# Minibinder interface chemistry on a Sphingomonas gene transfer agent protein

The target is a gene transfer agent protein from Sphingomonas, or possibly one domain of it.

Target sequence: MTVRDTILAAIVAALAPLAPEVELEPAGDPIDFPALGITDSGHRVLEREVDITRRVMTVTVDGFVEGEGGLAPTAARNRLHAAVVAALLDDGTLGGTVELIEDADARLFAAQLSSKRRLGFAQDFDVQFTTARADPALAA

Starting binder: GVPMETIDQPPGMGDLELIKSIIAAAERLLNKQNPDAQDRRFFANVQPEPLPDGDTIFHVRATVRDDKGDVSIHRAKIRVVPQ

Computed backbone of the complex, before any changes:
Amino acid sequence: MTVRDTILAAIVAALAPLAPEVELEPAGDPIDFPALGITDSGHRVLEREVDITRRVMTVTVDGFVEGEGGLAPTAARNRLHAAVVAALLDDGTLGGTVELIEDADARLFAAQLSSKRRLGFAQDFDVQFTTARADPALAA
Amino acid sequence: GVPMETIDQPPGMGDLELIKSIIAAAERLLNKQNPDAQDRRFFANVQPEPLPDGDTIFHVRATVRDDKGDVSIHRAKIRVVPQ
Repeated sequence: MTVRDTILAAIVAALAPLAPEVELEPAGDPIDFPALGITDSGHRVLEREVDITRRVMTVTVDGFVEGEGGLAPTAARNRLHAAVVAALLDDGTLGGTVELIEDADARLFAAQLSSKRRLGFAQDFDVQFTTARADPALAA
Repeated sequence: GVPMETIDQPPGMGDLELIKSIIAAAERLLNKQNPDAQDRRFFANVQPEPLPDGDTIFHVRATVRDDKGDVSIHRAKIRVVPQ
């Protein structure tokens, strides 16, 4: 299992209690709500050394609730968003899995498609970790 | 004018993936109009306008709050072409 897979598994585990649907790289619409989707959005190199590379991975958590709008569905979306942030930033390290995890940009939305309305958010997280210089799958 | 982008909708794309695509396209247009904004809170309202040819124009109204608390409203149109 790559270090990247280990990080994503830790995120899935941390978020699993928050919604009946929590899916890594979701392939379609959820059946149950509220629902969370987790997307690996790539990484950047922070620093290169002789034997190691320090990296920052961006993971996006999408959350969705059902509702026509108004105070109750908006509050439900906002509570889910806050719970996601709290769960992932708890000790700042995903239980020691990573060097640092921090919240980044958030996008909130209310979208009407045909006859259905969805309220949701997309929250980015910056995840710092270190790998072998020549092997991005190998934690160092 | 209101800026516009066209995106394709592949067969079988679910509603939530479509919403995410619309929001991403709107954000790209917003960033072109406001290139000096870095950290902002973004809220988008999305409403459909079905067209006779089967395309749909989604009207996006984005409310952006900057780090000083100032609020601006931006509009974009995202034309979705079913494949």

Every structure and binding effect described here is a computed prediction, not a measurement.

## The first helix and the pairing strand

The first variant makes two swaps in the binder, I23M and Q38R. I23, on the first helix, rests against target F109, while Q38 sits in a loop with no lasting target contact. The pair is predicted to be neutral, so the starting design remains the current lead. M23 still meets F109 and R38 finds no partner, which suggests that another flexible hydrophobic side chain can cover this ring.

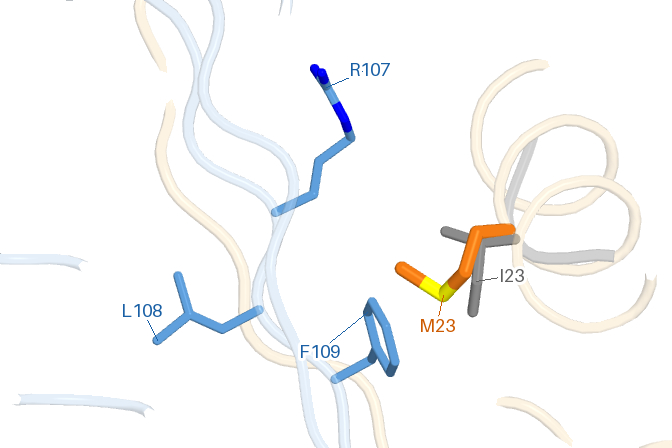
I23M beside target R107, L108 and F109, with the old side chain in gray, the new one in orange and target residues in blue. The close-ups each come from a single predicted structure, whose polar contacts are dashed; the discussion ignores those that don't recur across predictions.

Next come L30Y and F43E. Helix residue L30 has no regular partner on the target. F43, on the binder's second strand, which pairs with a target strand, lies against target L108 and F109. This variant ranks higher and becomes the current lead. Y30 stays off the target and E43 only grazes L108, but binder L16 adds contacts with target D29 and F33, and binder I23 reaches target R107. The helix may be seating better, though neither swap can be credited alone.

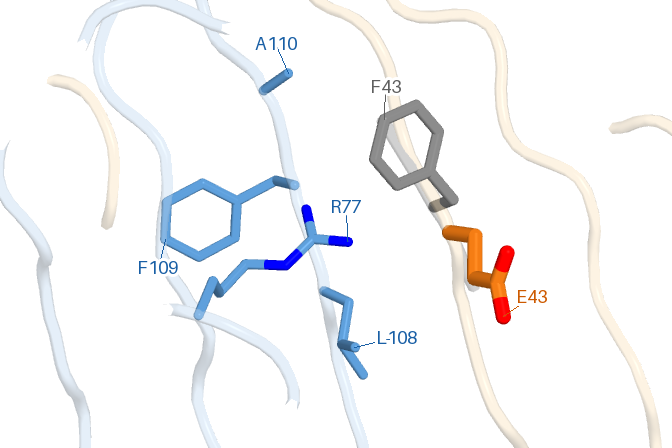
F43E with target R77, L108, F109 and A110.

P48T replaces a proline farther along the pairing strand that leans on target Q112. It ranks about level with the current lead and is not kept. T48 only brushes target Q112 and L113, while binder D15 gains a salt bridge to target R118. The proline ring is probably dispensable.

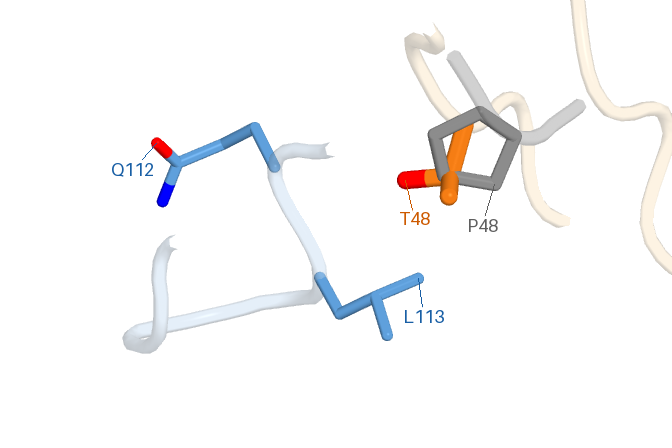
P48T next to target Q112 and L113.

L16F and K20F change neighboring turns of the helix. L16 nestles among target D29, P30, F33, F64 and R118, with a backbone hydrogen bond to D29. K20 touches target F64 and forms a salt bridge with target D62. The combination is predicted to be strongly deleterious and is dropped. The binder cannot be placed reliably, so there are no new contacts to read. Losing the charge pair or crowding two rings together could each be responsible.

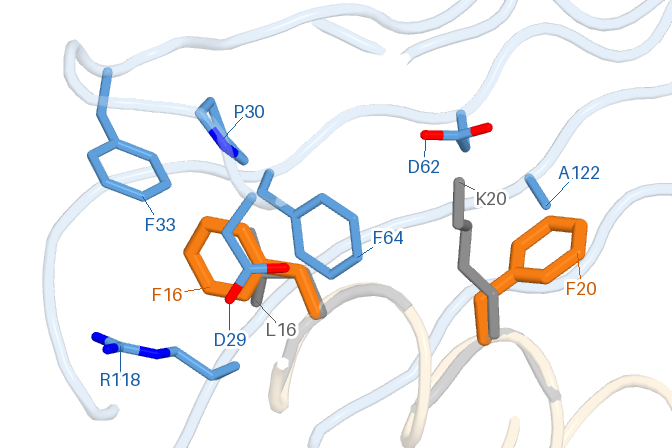
L16F and K20F overlaid on the earlier design's pose, with target D29, P30, F33, D62, F64, R118 and A122.

Another variant pairs E17Q with R41I. On the helix, E17 has a backbone hydrogen bond to target D29, and on the strand, R41 lies along target L108. It ranks worse, leaving the current lead in place. Q17 and I41 make only glancing contact with target P26 and A106, respectively, and binder L16 loses target F33. Both swapped positions give up an interaction, so the cost could come from either.

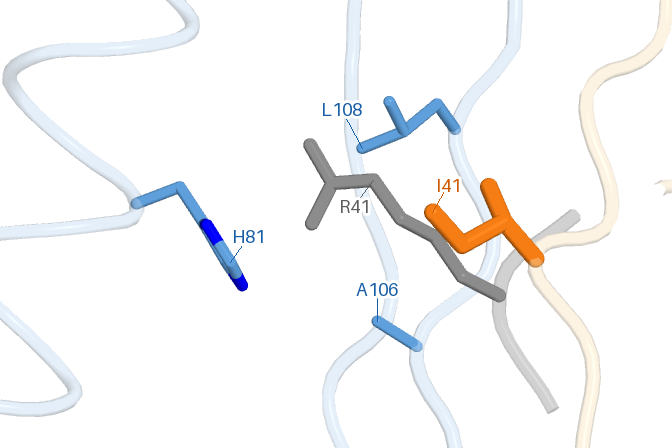
R41I near target H81, A106 and L108.

## The hydrophobic face and its surroundings

D15W and F58L alter two binder residues that touch target L113. D15, on the helix, also has a backbone hydrogen bond to target D29, and F58 reaches in from the third strand. The variant ranks far lower and is discarded. No trustworthy bound arrangement emerges. A bulky tryptophan may not fit, or leucine may cover L113 poorly, but the pair does not separate these ideas.

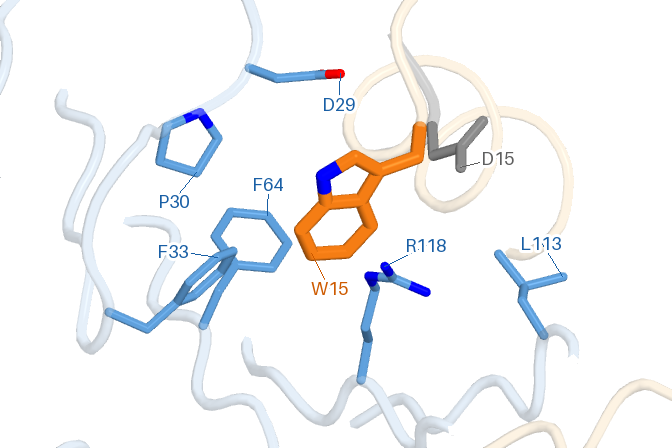
D15W among target D29, P30, F33, F64, L113 and R118.

I23L and V46I are tried together. I23 contacts target R107 and F109. Strand residue V46 sits against target A111 and makes backbone hydrogen bonds with target A110 and Q112. The predicted effect is neutral, and neither swap is carried forward. L23 keeps F109 but not R107, and I46 reproduces the contacts of valine. That tolerance plausibly reflects how well both of these beta-branched side chains suit a strand.

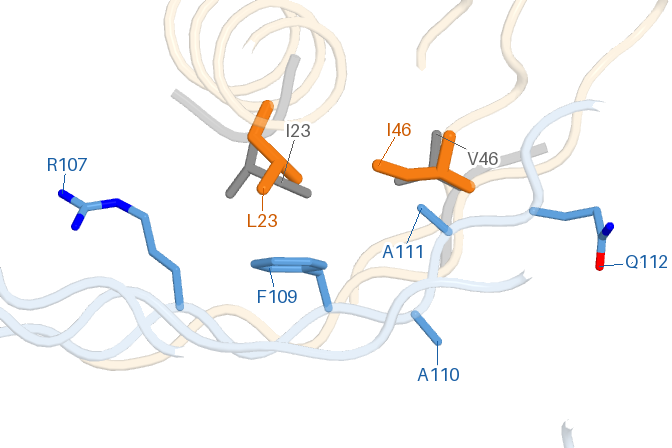
V46I and I23L along target R107, F109, A110, A111 and Q112.

F58T, on its own, replaces the ring that meets target L113. It is predicted to be strongly deleterious, so F58 stays. T58 has no persistent target contact, and although binder L18 now touches L113, that evidently does not compensate. Threonine is probably too short and polar to cover the target leucine.

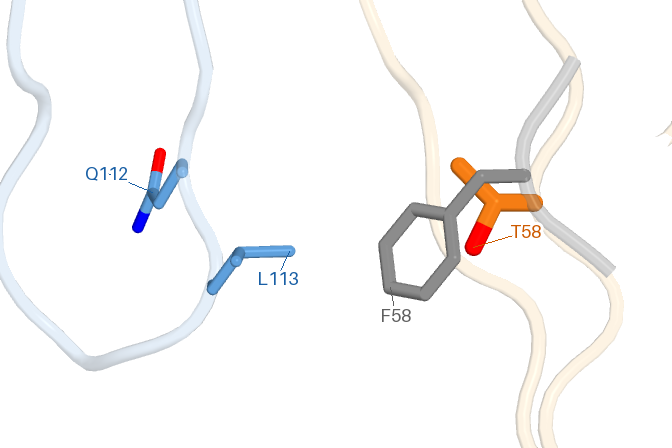
F58T beside target Q112 and L113.

K77R changes a lysine on the binder's fourth strand that has no stable contact with the target. The ranking is essentially unchanged, as is the current lead. The arginine finds no partner either, and keeping the same charge outside the interface would be expected to matter little.

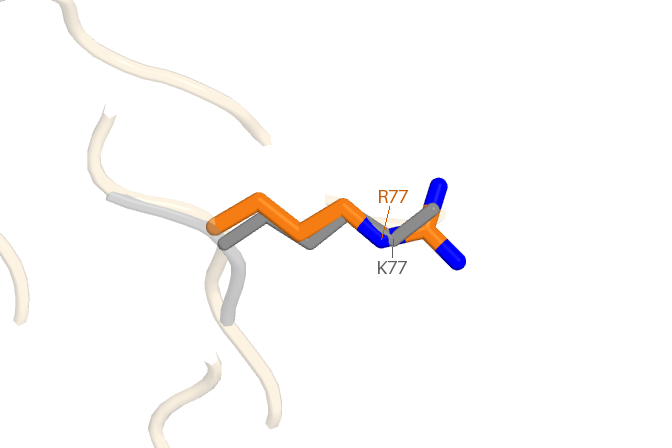
The binder's K77R swap, with no target residue close enough to draw.

## The helix against the target's loop and strands

L16F and V46I now appear in one variant. L16 occupies the patch formed by target D29, P30, F33, F64 and R118, and V46 pairs with the target strand around A111. This combination ranks better, and both swaps enter the current lead. Each new residue keeps its predecessor's partners. Binder D15 gains a salt bridge to target R118, while binder K20 and E27 lose their packing against target F64 and R107, respectively. A ring may fill the proline and aromatic patch more fully than leucine does. The result also suggests that the earlier trouble with L16F and K20F came from K20F or from the two rings together.

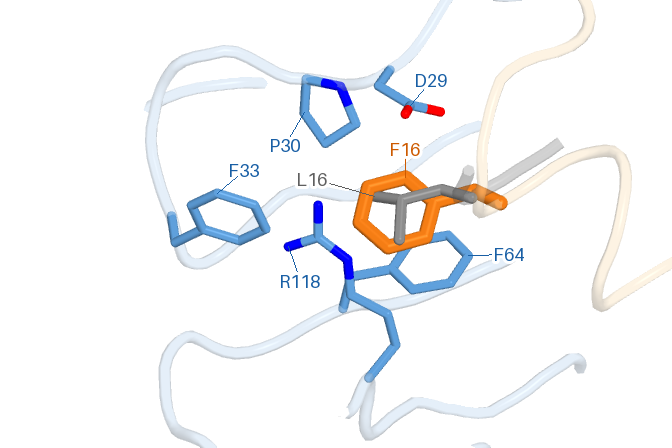
L16F surrounded by target D29, P30, F33, F64 and R118.

The next swaps are I19T and E43D. Helix residue I19 fits among target F109, A111, L113 and R118, whereas E43 just skims target L108. The variant ranks much worse and is set aside. T19 retains only F109, and D43 skims L108 as before. Lost hydrophobic packing at position 19 is the likelier cause, although the swaps are not separated.

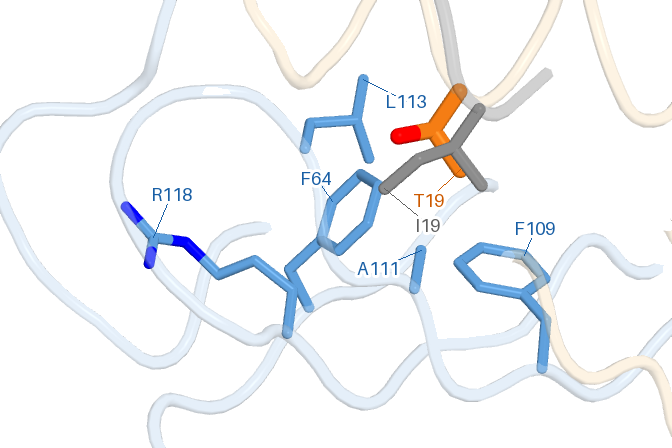
I19T facing target F64, F109, A111, L113 and R118.

E27I replaces a helix glutamate that forms a salt bridge with target R107 and sits near the negative charge of target D105. The swap is predicted to be beneficial and joins the current lead. I27 lies against R107, binder F16 extends to target F109, and binder E43 now contacts target L108 and forms a salt bridge with target R77. Relieving repulsion while adding nonpolar contact with R107 seems to outweigh the lost charge pair.

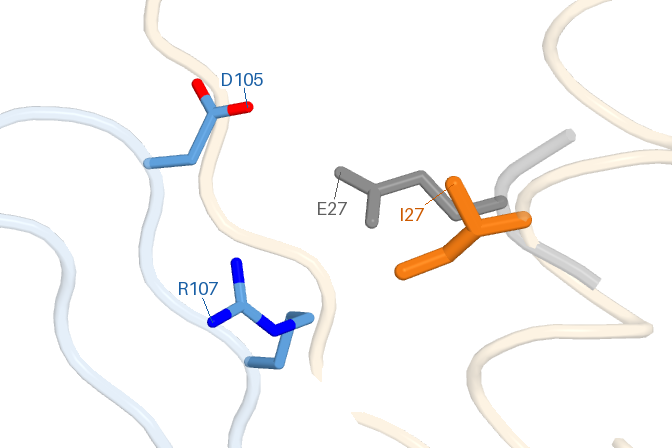
E27I with target D105 and R107.

F58N puts an amide in place of the third-strand ring resting on target L113. It ranks lower and is not adopted. N58 makes no sustained target contact, though binder L18 picks up L113 and binder D15 hydrogen-bonds to target S114. As with threonine, a small polar side chain appears unable to stand in for the ring.

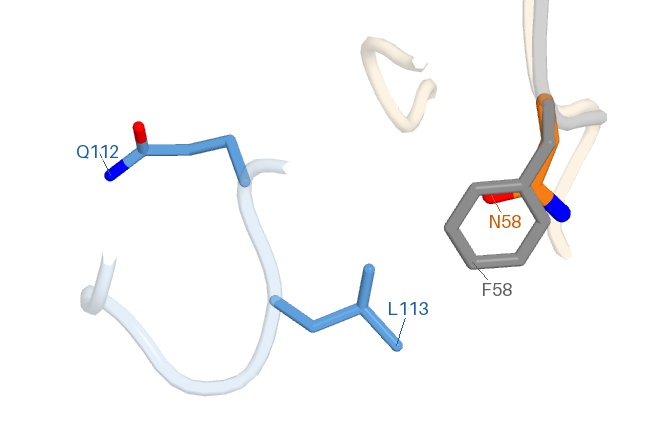
F58N near target Q112 and L113.

F16L returns to leucine where the binder's phenylalanine touches target D29, P30, F33, F64, F109 and R118. This swap is predicted to be deleterious, so the current lead keeps F16. Leucine preserves the backbone hydrogen bond to D29 but misses F33 and F109. With no other swap present, this isolates a preference for phenylalanine, probably because it spans more of the patch.

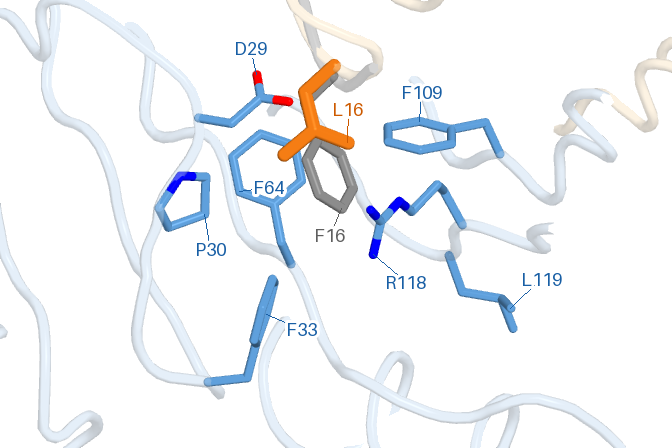
F16L amid target D29, P30, F33, F64, F109, R118 and L119.

## The ends of the pairing strand

D39V sits in the loop leading into the pairing strand. D39 has a backbone hydrogen bond to target D105, and the two acidic side chains lie close together. The variant ranks higher and takes over as the current lead. V39 hardly contacts D105, and binder R40 also loses its backbone hydrogen bond to that residue. No new contact explains the gain, so relief of charge repulsion is the plausible reading.

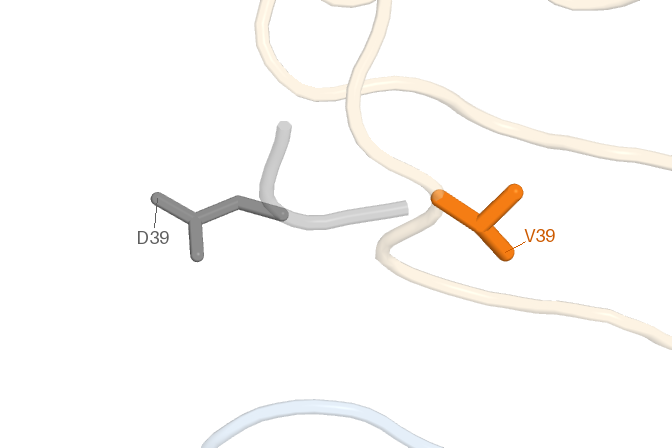
D39V with the old binder overlaid on the new pose and no target residue close enough to draw.

P48Y swaps the strand proline beside target Q112 for tyrosine. It comes out neutral in the prediction, and P48 is retained. Y48 makes a backbone hydrogen bond with Q112, touches it, and also reaches target L113 and S114. The contacts do not explain why this larger footprint brings no advantage.

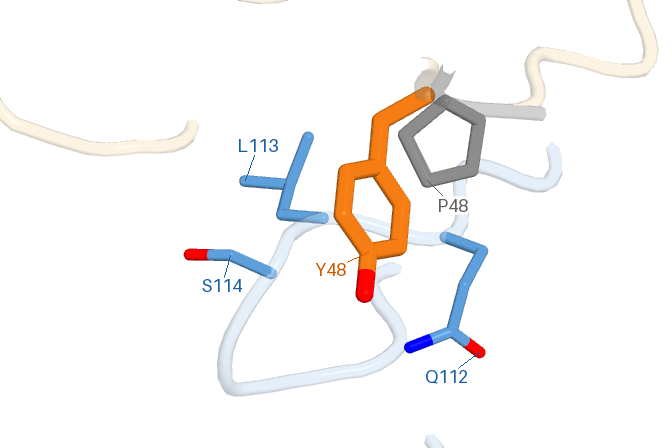
P48Y alongside target Q112, L113 and S114.

I19T is then combined with R40L. I19 contacts target F109, A111, L113 and R118. R40, on the pairing strand, has a salt bridge to target D105 and a backbone hydrogen bond with target A106. The pair ranks far worse, and the current lead stands. T19 again holds only F109, while L40 keeps the backbone bond but loses the salt bridge. Two large drops sharing I19T point toward that swap, though the lost charge pair may contribute here.

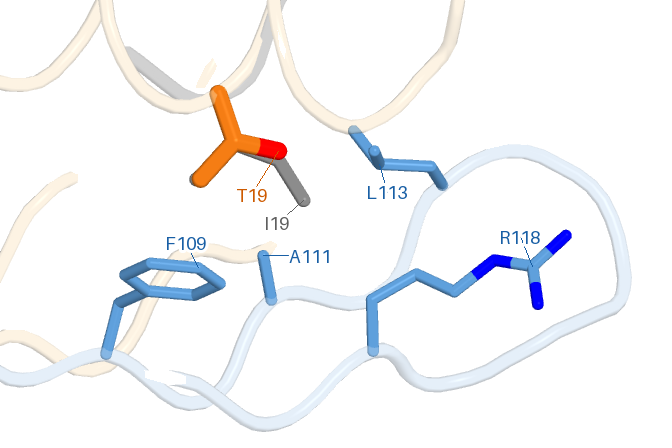
I19T with target F109, A111, L113 and R118.

## The whole interface

The best design overall carries L16F, E27I, L30Y, D39V, F43E and V46I. It ranks far higher than the start, and its interface is predicted with confidence.

Final binder: GVPMETIDQPPGMGDFELIKSIIAAAIRLYNKQNPDAQVRRFEANIQPEPLPDGDTIFHVRATVRDDKGDVSIHRAKIRVVPQ

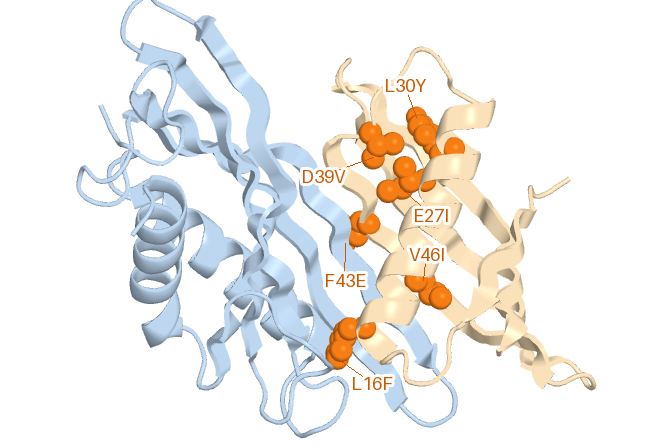
The final complex, with the target in pale blue, the binder in pale orange and side chains that differ from the start as orange spheres.

The predictions favor a binder that pairs a strand with target A106 through Q112, using the backbones of binder R40, F42, A44 and I46, and lays a hydrophobic helix face beside it. On that helix they favor phenylalanine at 16 for the patch around target P30, F33 and F64, and apparently a nonpolar side chain such as isoleucine at 19, between target F109 and L113. Binder position 58 does best with a large hydrophobic ring against L113.

Near target D105, the models prefer nonpolar residues to acidic ones at binder positions 27 and 39. The best design also has salt bridges from binder D15, K20, R40 and E43 to target R118, D62, D105 and R77, respectively, though none is tested alone. There appears to be room for methionine or leucine at binder position 23, valine or isoleucine at 46, and quite varied residues at 48.

For predicted binding, the things to avoid are small polar side chains at binder position 58 and probably 19, shrinking F16 to leucine, and negative charge beside target D105. Bulky aromatics at binder positions 15 and 20 are also suspect, although each is seen only alongside another swap.